# Mutating a minibinder against a DUF1905 domain-containing protein

Our target was a DUF1905 domain-containing protein from the Parcubacteria group.

Target sequence: MKKVYSFGARVWLWPGIGGWHFVNVPDSISKDIRKNLGKGMIKIFASVGKTKWGTSLFPHKNSKAEFGYLISVKKIIRKKENIFENDTIKVVFNLK

Starting binder: DEEDEDEEDEILEEIFEIVWEVLEKLEKELEKGDVSEEEKKAAKEIMEKELLKRVEKLVKKAGNKSKRKRYIEIGKQLLKWFLKQWFKKKN

Computed backbone of the complex, before any changes:
Amino acid sequence: MKKVYSFGARVWLWPGIGGWHFVNVPDSISKDIRKNLGKGMIKIFASVGKTKWGTSLFPHKNSKAEFGYLISVKKIIRKKENIFENDTIKVVFNLK
Amino acid sequence: DEEDEDEEDEILEEIFEIVWEVLEKLEKELEKGDVSEEEKKAAKEIMEKELLKRVEKLVKKAGNKSKRKRYIEIGKQLLKWFLKQWFKKKN
């Protein structure tokens, strides 16, 4: 059985060009993943509401220089689920 | 168009992967011992050149000539953003 993770997080807009919207994976989940799978990008299946998509956990250092992961909430997903910057969403994902 | 958005999302994910690999190489080089400010600057410049080379290769494979400049600039900004985070001191 593949491990499934679930968390709520605030959507934030990346300040550069491109219009990326991200959520931060909570530290406890990030530590569990790094312990078992290492630090690189990890391919996942993610879902929000009724919409599922393939993406990756993107490695990232936070403002305290602590290592963690981001998930990109793609434009097509935001359209289908009516998601905007600063919304809090529930993300479910499993490793591929 | 959903197909166009899926393609751009995939290209952006690949750019993110390239940036991560470049950052990982830089991190390993900086861990090898005391690294001077000149050495850090040189390493960043080398990694920026590697990033540009790999993003151009990706964009050429995708055949999306009209967005080449945009994707290169996105990669540059993403690398710069991660480098800024890596030089923050812990509090």

All structures and binding effects here are computed estimates, and none has been tested experimentally.

## Helix 1 and the target's lysines

Once E5R and E17F were made, the binder was predicted to grip about as tightly as the starting design, our current lead. Both sit in helix 1. R5 traded a salt bridge with target K79 for packing against K75, while F17 kept the contact with target M41 and added G40. We kept neither.

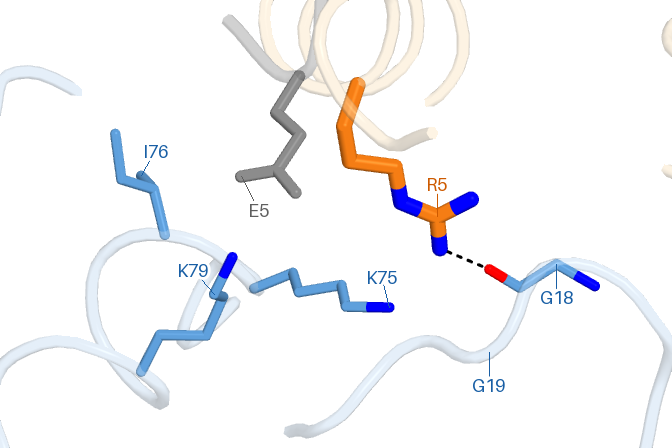
E5R beside target K75, I76 and K79, with the old side chain gray, the new one orange and target residues blue. Only one of the repeated predictions is pictured each time, with dashes for its possible hydrogen bonds; only those that persist from model to model count as bonds in the text.

For D9R, R70H, L78V and K88R together, predicted binding went down sharply. The mutant could not be placed reliably on the target. D9 had lain against target K74, and L78, in helix 3, against target W14 and W20. Charge repulsion or lost hydrophobic bulk could have hurt, but we could not separate the mutations.

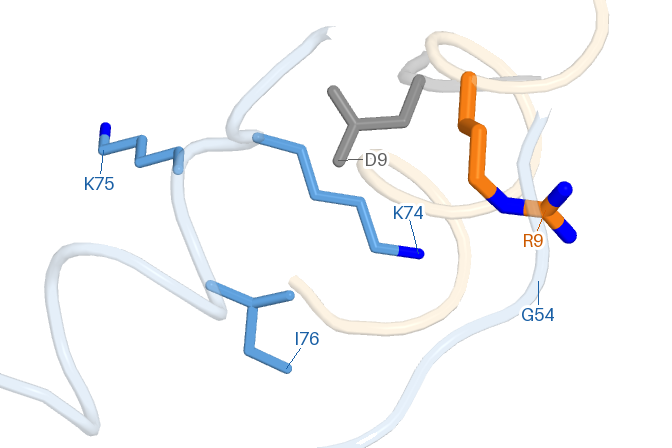
D9R near target K74, K75 and I76.

Next, E13K with K88R lowered predicted binding. Binder K13 touched target M41, T55, S56 and F58 but lost the glutamate's hydrogen bond to T55. Loop position 88 hardly reached the target either way, so the charge reversal near a lysine-rich surface was the likelier cause.

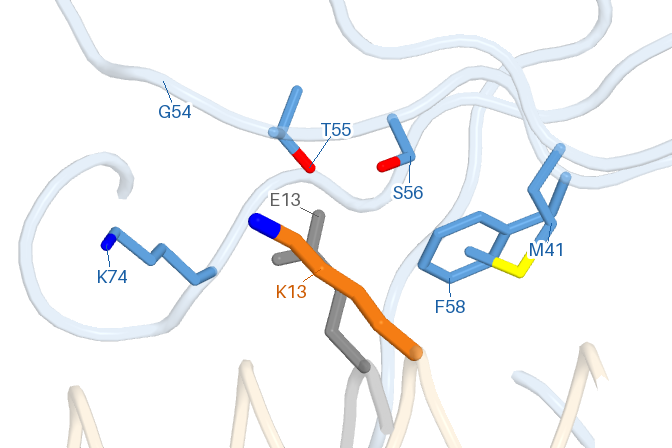
E13K among target M41, T55, S56 and F58.

## Around target W20

Against the current lead, L12K was predicted to make a better binder. Like the leucine, this helix 1 lysine packed on target W20, but it also hydrogen-bonded to the backbone of target G18. A long carbon chain with a polar tip probably suited an aromatic ring beside exposed backbone. This mutant became the current lead.

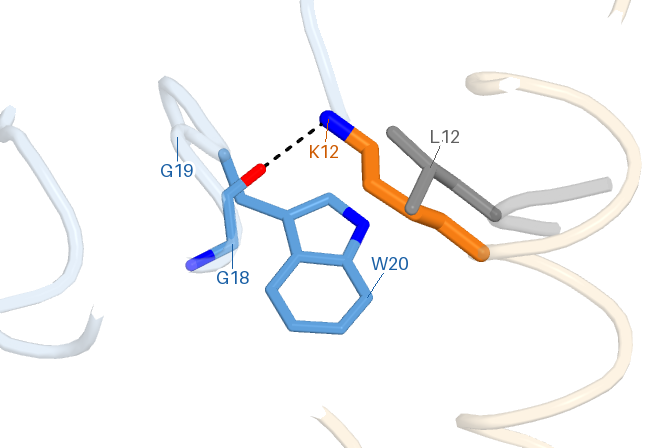
L12K beside target G18, G19 and W20.

The model suggested that K12W left affinity lower than before. The tryptophan spread across target W20, F22, F58 and S72 but gave up the bond to G18. Wider packing apparently could not replace that polar anchor, so K12 stayed.

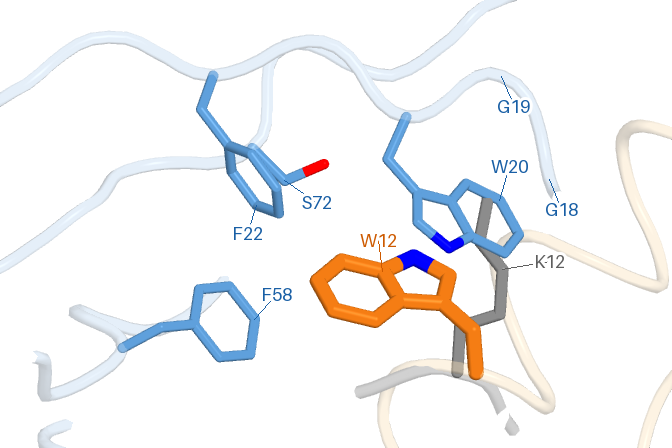
K12W with target G18, W20, F22, F58 and S72.

With F16L, the expected grip was about as tight as the current lead's. One turn along the helix, leucine held on to target W20 and F58, exchanging M41 and P59 for F22. This aromatic patch seemed content with either hydrophobic side chain, and the lead was unchanged.

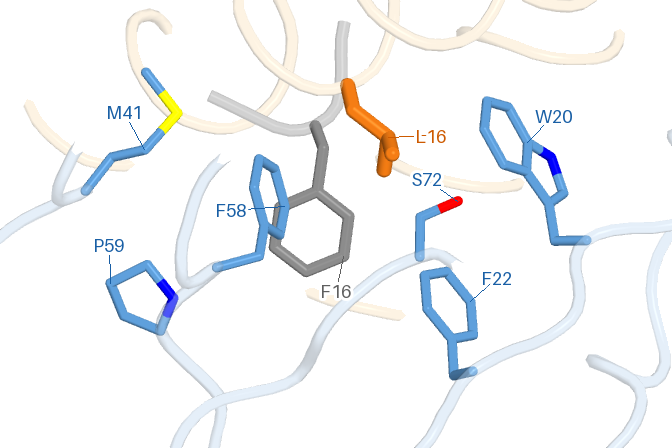
F16L against target W20, F22, M41, F58 and P59.

## Along the target's strands

With E13L, W20Y, R70L and K89H, computed binding fell steeply. Binder L13 retained packing on target F58 but lost the salt bridge to K43 and the hydrogen bonds to T55 and S56. Binder Y20 touched target G40 and P59, without the tryptophan's reach to H60 and F67. L70 dropped a hydrogen bond to the target I17 backbone, while H89 gained one to the S63 backbone. The lost polar contacts plausibly mattered, though no mutation was isolated.

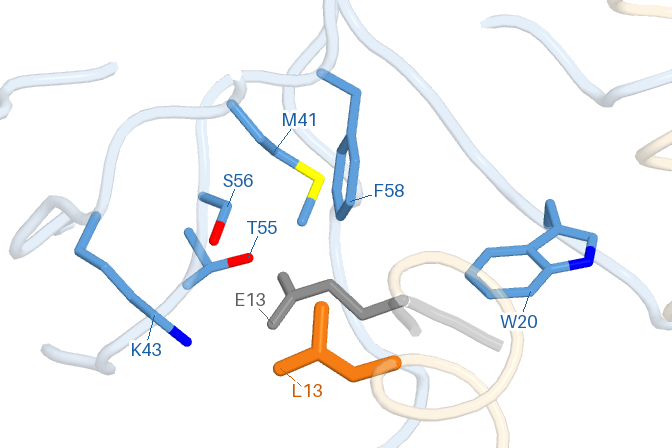
E13L near target M41, K43, T55, S56 and F58.

Here E24F and K28E reduced predicted binding. Neither helix 1 position had held a steady target contact, and afterwards F24 merely grazed target K39. Direct contacts offered little explanation.

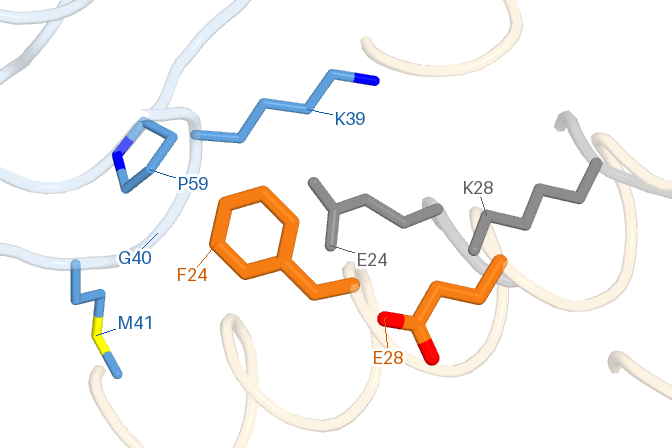
E24F and K28E with target K39, G40, M41 and P59.

Relative to the current lead, W20F with Q77I gave a poorer predicted binder. Binder F20 kept target P59 and swapped H60 and F67 for G40 and M41. In helix 3, I77 packed on target W14 and I17, but its side chain could not reproduce the glutamine's hydrogen bond to the I17 backbone, a possible cost.

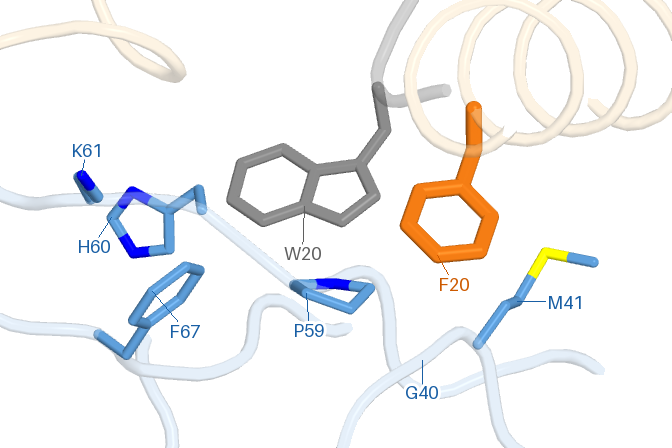
W20F among target G40, M41, P59, H60 and F67.

The model put affinity for F16L with W20F about where it had been. Binder L16 sat on target W20, F22 and F58, and binder F20 on M41, F58 and P59. The smaller pair still covered this hydrophobic surface, hinting that Q77I had been the previous mutant's liability. We kept the current lead.

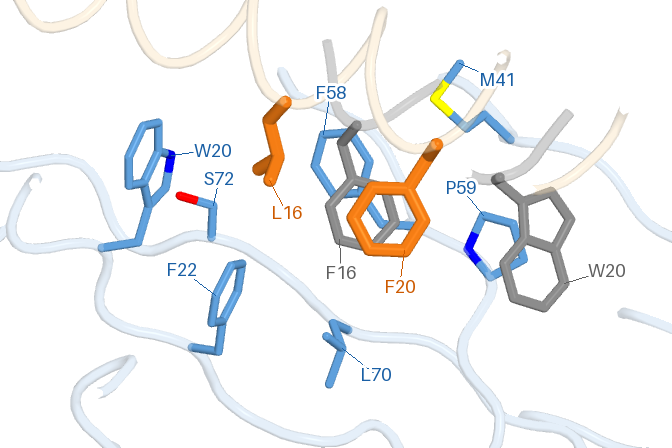
F16L and W20F with target W20, F22, M41, F58 and P59.

## Helix 3 and its neighbors in helix 1

Once F82Y was made, the modeled grip matched the current lead's fairly closely. This helix 3 residue moved from target H60 to P59 and hydrogen-bonded to the proline's backbone. Binder F16 and W20 shed some packing, perhaps offsetting the new bond, and the mutation was not retained.

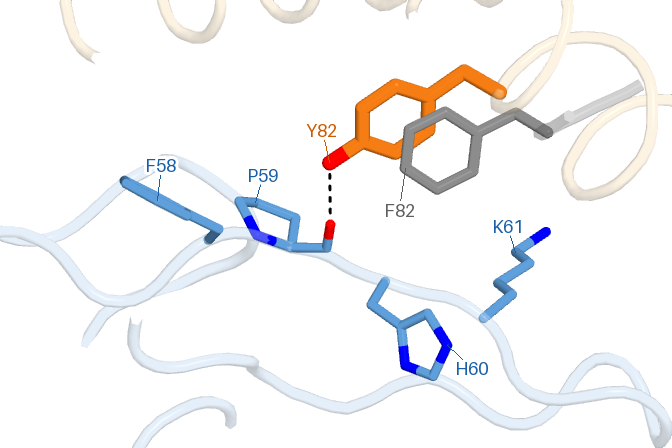
F82Y beside target P59 and H60.

For W20F with W81Y, predicted binding went down. Binder F20 packed on target M41 and P59, losing H60 and F67. Binder Y81 kept target W14 but no longer reached W12. Shrinking both rings may have cost too much packing in this design.

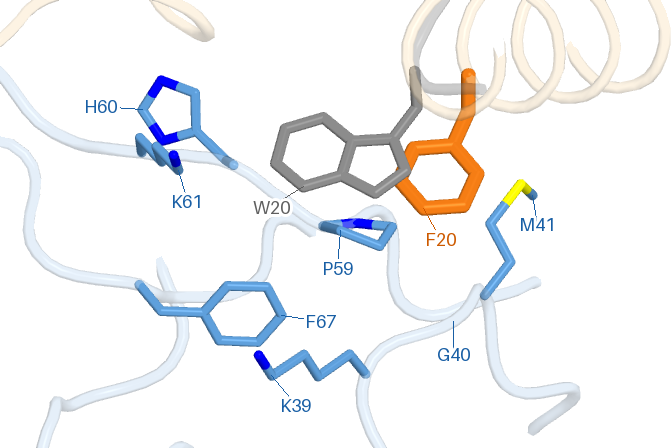
W20F near target M41, P59, H60 and F67.

Here F16L with I74A raised predicted binding. L16 again packed on target W20, F22 and F58. In helix 3, A74 retained target I17 and W20 while releasing G18. Because F16L alone had been neutral on the same lead, the gain pointed to I74A, alone or in partnership with it. A smaller side chain may have let the target loop settle more comfortably. Both mutations entered the current lead.

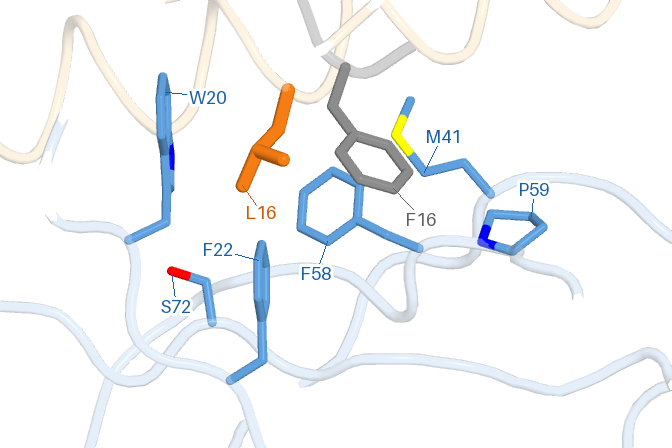
F16L with target W20, F22, M41, F58 and P59.

## Across the binding face

Against that lead, E5D, D6Q, W20F and D34K were predicted to yield a better binder. Near the start of helix 1, D5 kept the salt bridge to target K79 and added one to K75, as did the unchanged binder E8. Q6 packed on target I76, which the aspartate had only brushed. Binder F20 exchanged target G40 for F58 while keeping M41 and P59, and loop position 34 remained without a steady contact. Better charge pairing was a plausible explanation, but no single mutation could take the credit. All four joined the current lead.

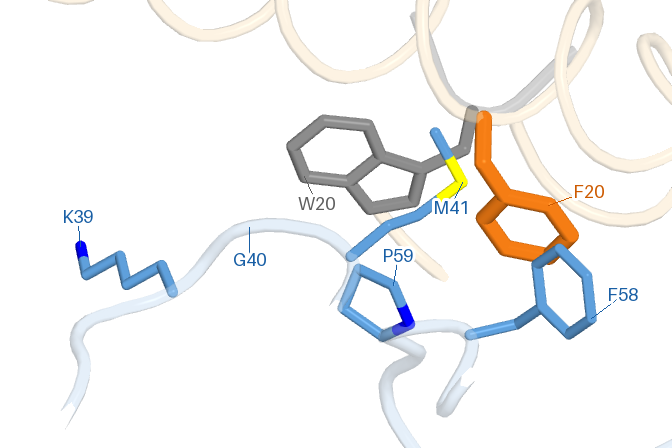
W20F among target G40, M41, F58 and P59.

The model suggested that L16E, F20I, E27Y and A74L left affinity lower. Binder E16 hydrogen-bonded to target W20 and S72 and formed a salt bridge with K74, but lost F22. I20 shifted from target P59 toward S56 and L57, Y27 reached target F67, and L74 touched the same residues as alanine. Meanwhile, binder D5 lost its bridge to target K75. Placing a charge in an aromatic patch and restoring bulk at 74 may have outweighed the new bonds.

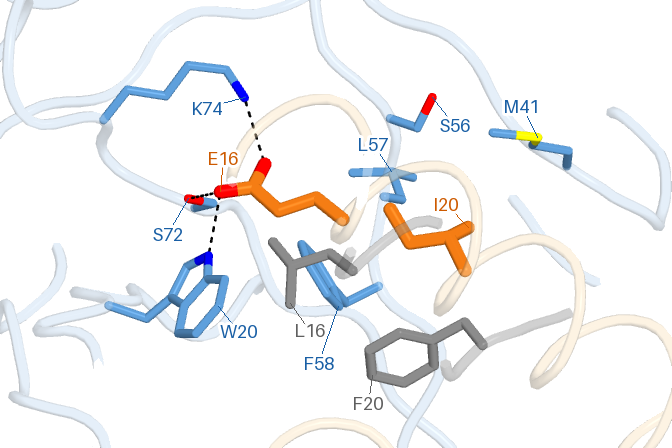
L16E and F20I with target W20, M41, S56, F58, S72 and K74.

With W81Y and Q85K, both in helix 3, the binder was expected to hold about as tightly as the current lead. Y81 kept target W14 and lost P15, while position 85 only skimmed target K61 and S63 before and after. Tyrosine thus seemed tolerable at 81 in this setting, but we adopted neither mutation.

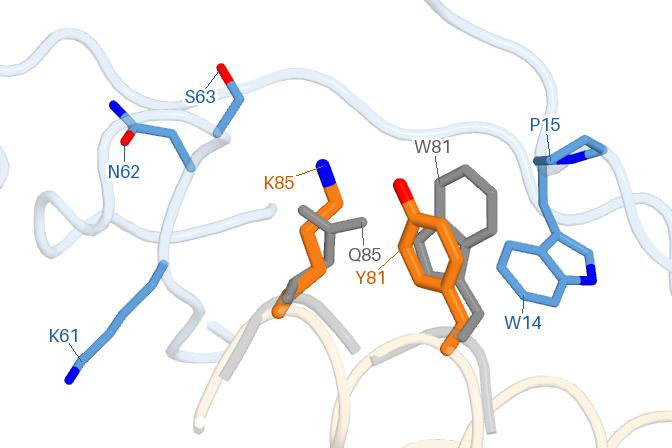
W81Y and Q85K near target W14, P15, K61 and S63.

For K12M, I15S, F20H and K90M, computed binding declined. Binder M12 still packed on target W20 but lost the hydrogen bond to G18, and S15 largely withdrew from that tryptophan. H20 preserved the phenylalanine's contacts and added a hydrogen bond to the target P59 backbone, while loop residue M90 made no steady contact. A weaker hold around target W20 would fit the result, though these mutations were not separated.

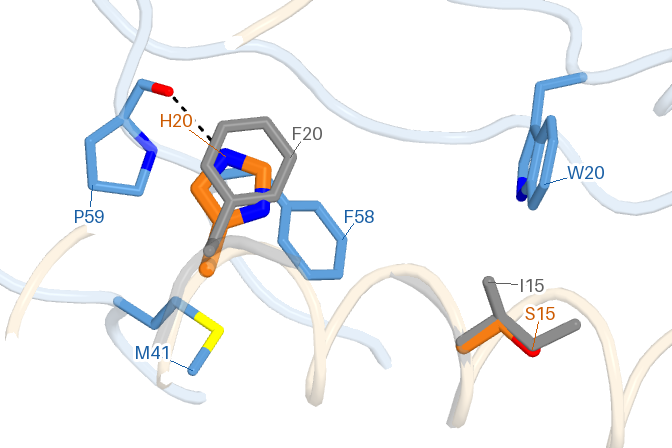
F20H and I15S with target W20, M41, F58 and P59.

## What the target asks of a binder

The best design carried E5D, D6Q, L12K, F16L, W20F, D34K and I74A. Its interface was modeled with confidence, and it was predicted to bind far better than the starting design.

Final binder: DEEDDQEEDEIKEEILEIVFEVLEKLEKELEKGKVSEEEKKAAKEIMEKELLKRVEKLVKKAGNKSKRKRYIEAGKQLLKWFLKQWFKKKN

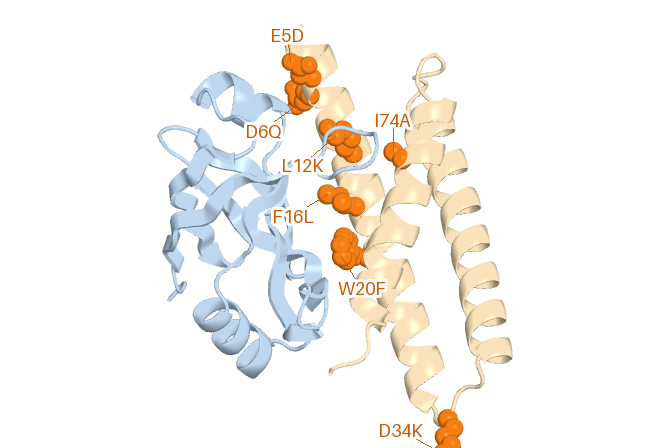
The whole final complex, with the target pale blue, the binder pale orange and side chains that differ from the start as orange spheres.

The predictions favored a hydrophobic center over target W20, F22, M41, F58 and P59, supplied by binder I15, leucine or phenylalanine at 16, and phenylalanine or tryptophan at 20. In helix 3, they favored a small residue at 74 against target I17 and W20. The best design also kept L78 and aromatic rings at 81, 82 and 86, covering target W14 and the stretch from P59 to K61.

Around that center, the predictions favored specific polar partners: binder K12 for the target G18 backbone, E13 for T55, Q77 for the I17 backbone, and acidic residues at 5, 8 and 9 facing target K74, K75 and K79.

The clearest change to avoid was replacing K12 with a bulky aromatic. Evidence from combined mutations also argued against positive charge at 9 or 13, a charge at 16, and trading the hydrogen bonds at 13 or 77 for hydrophobic packing.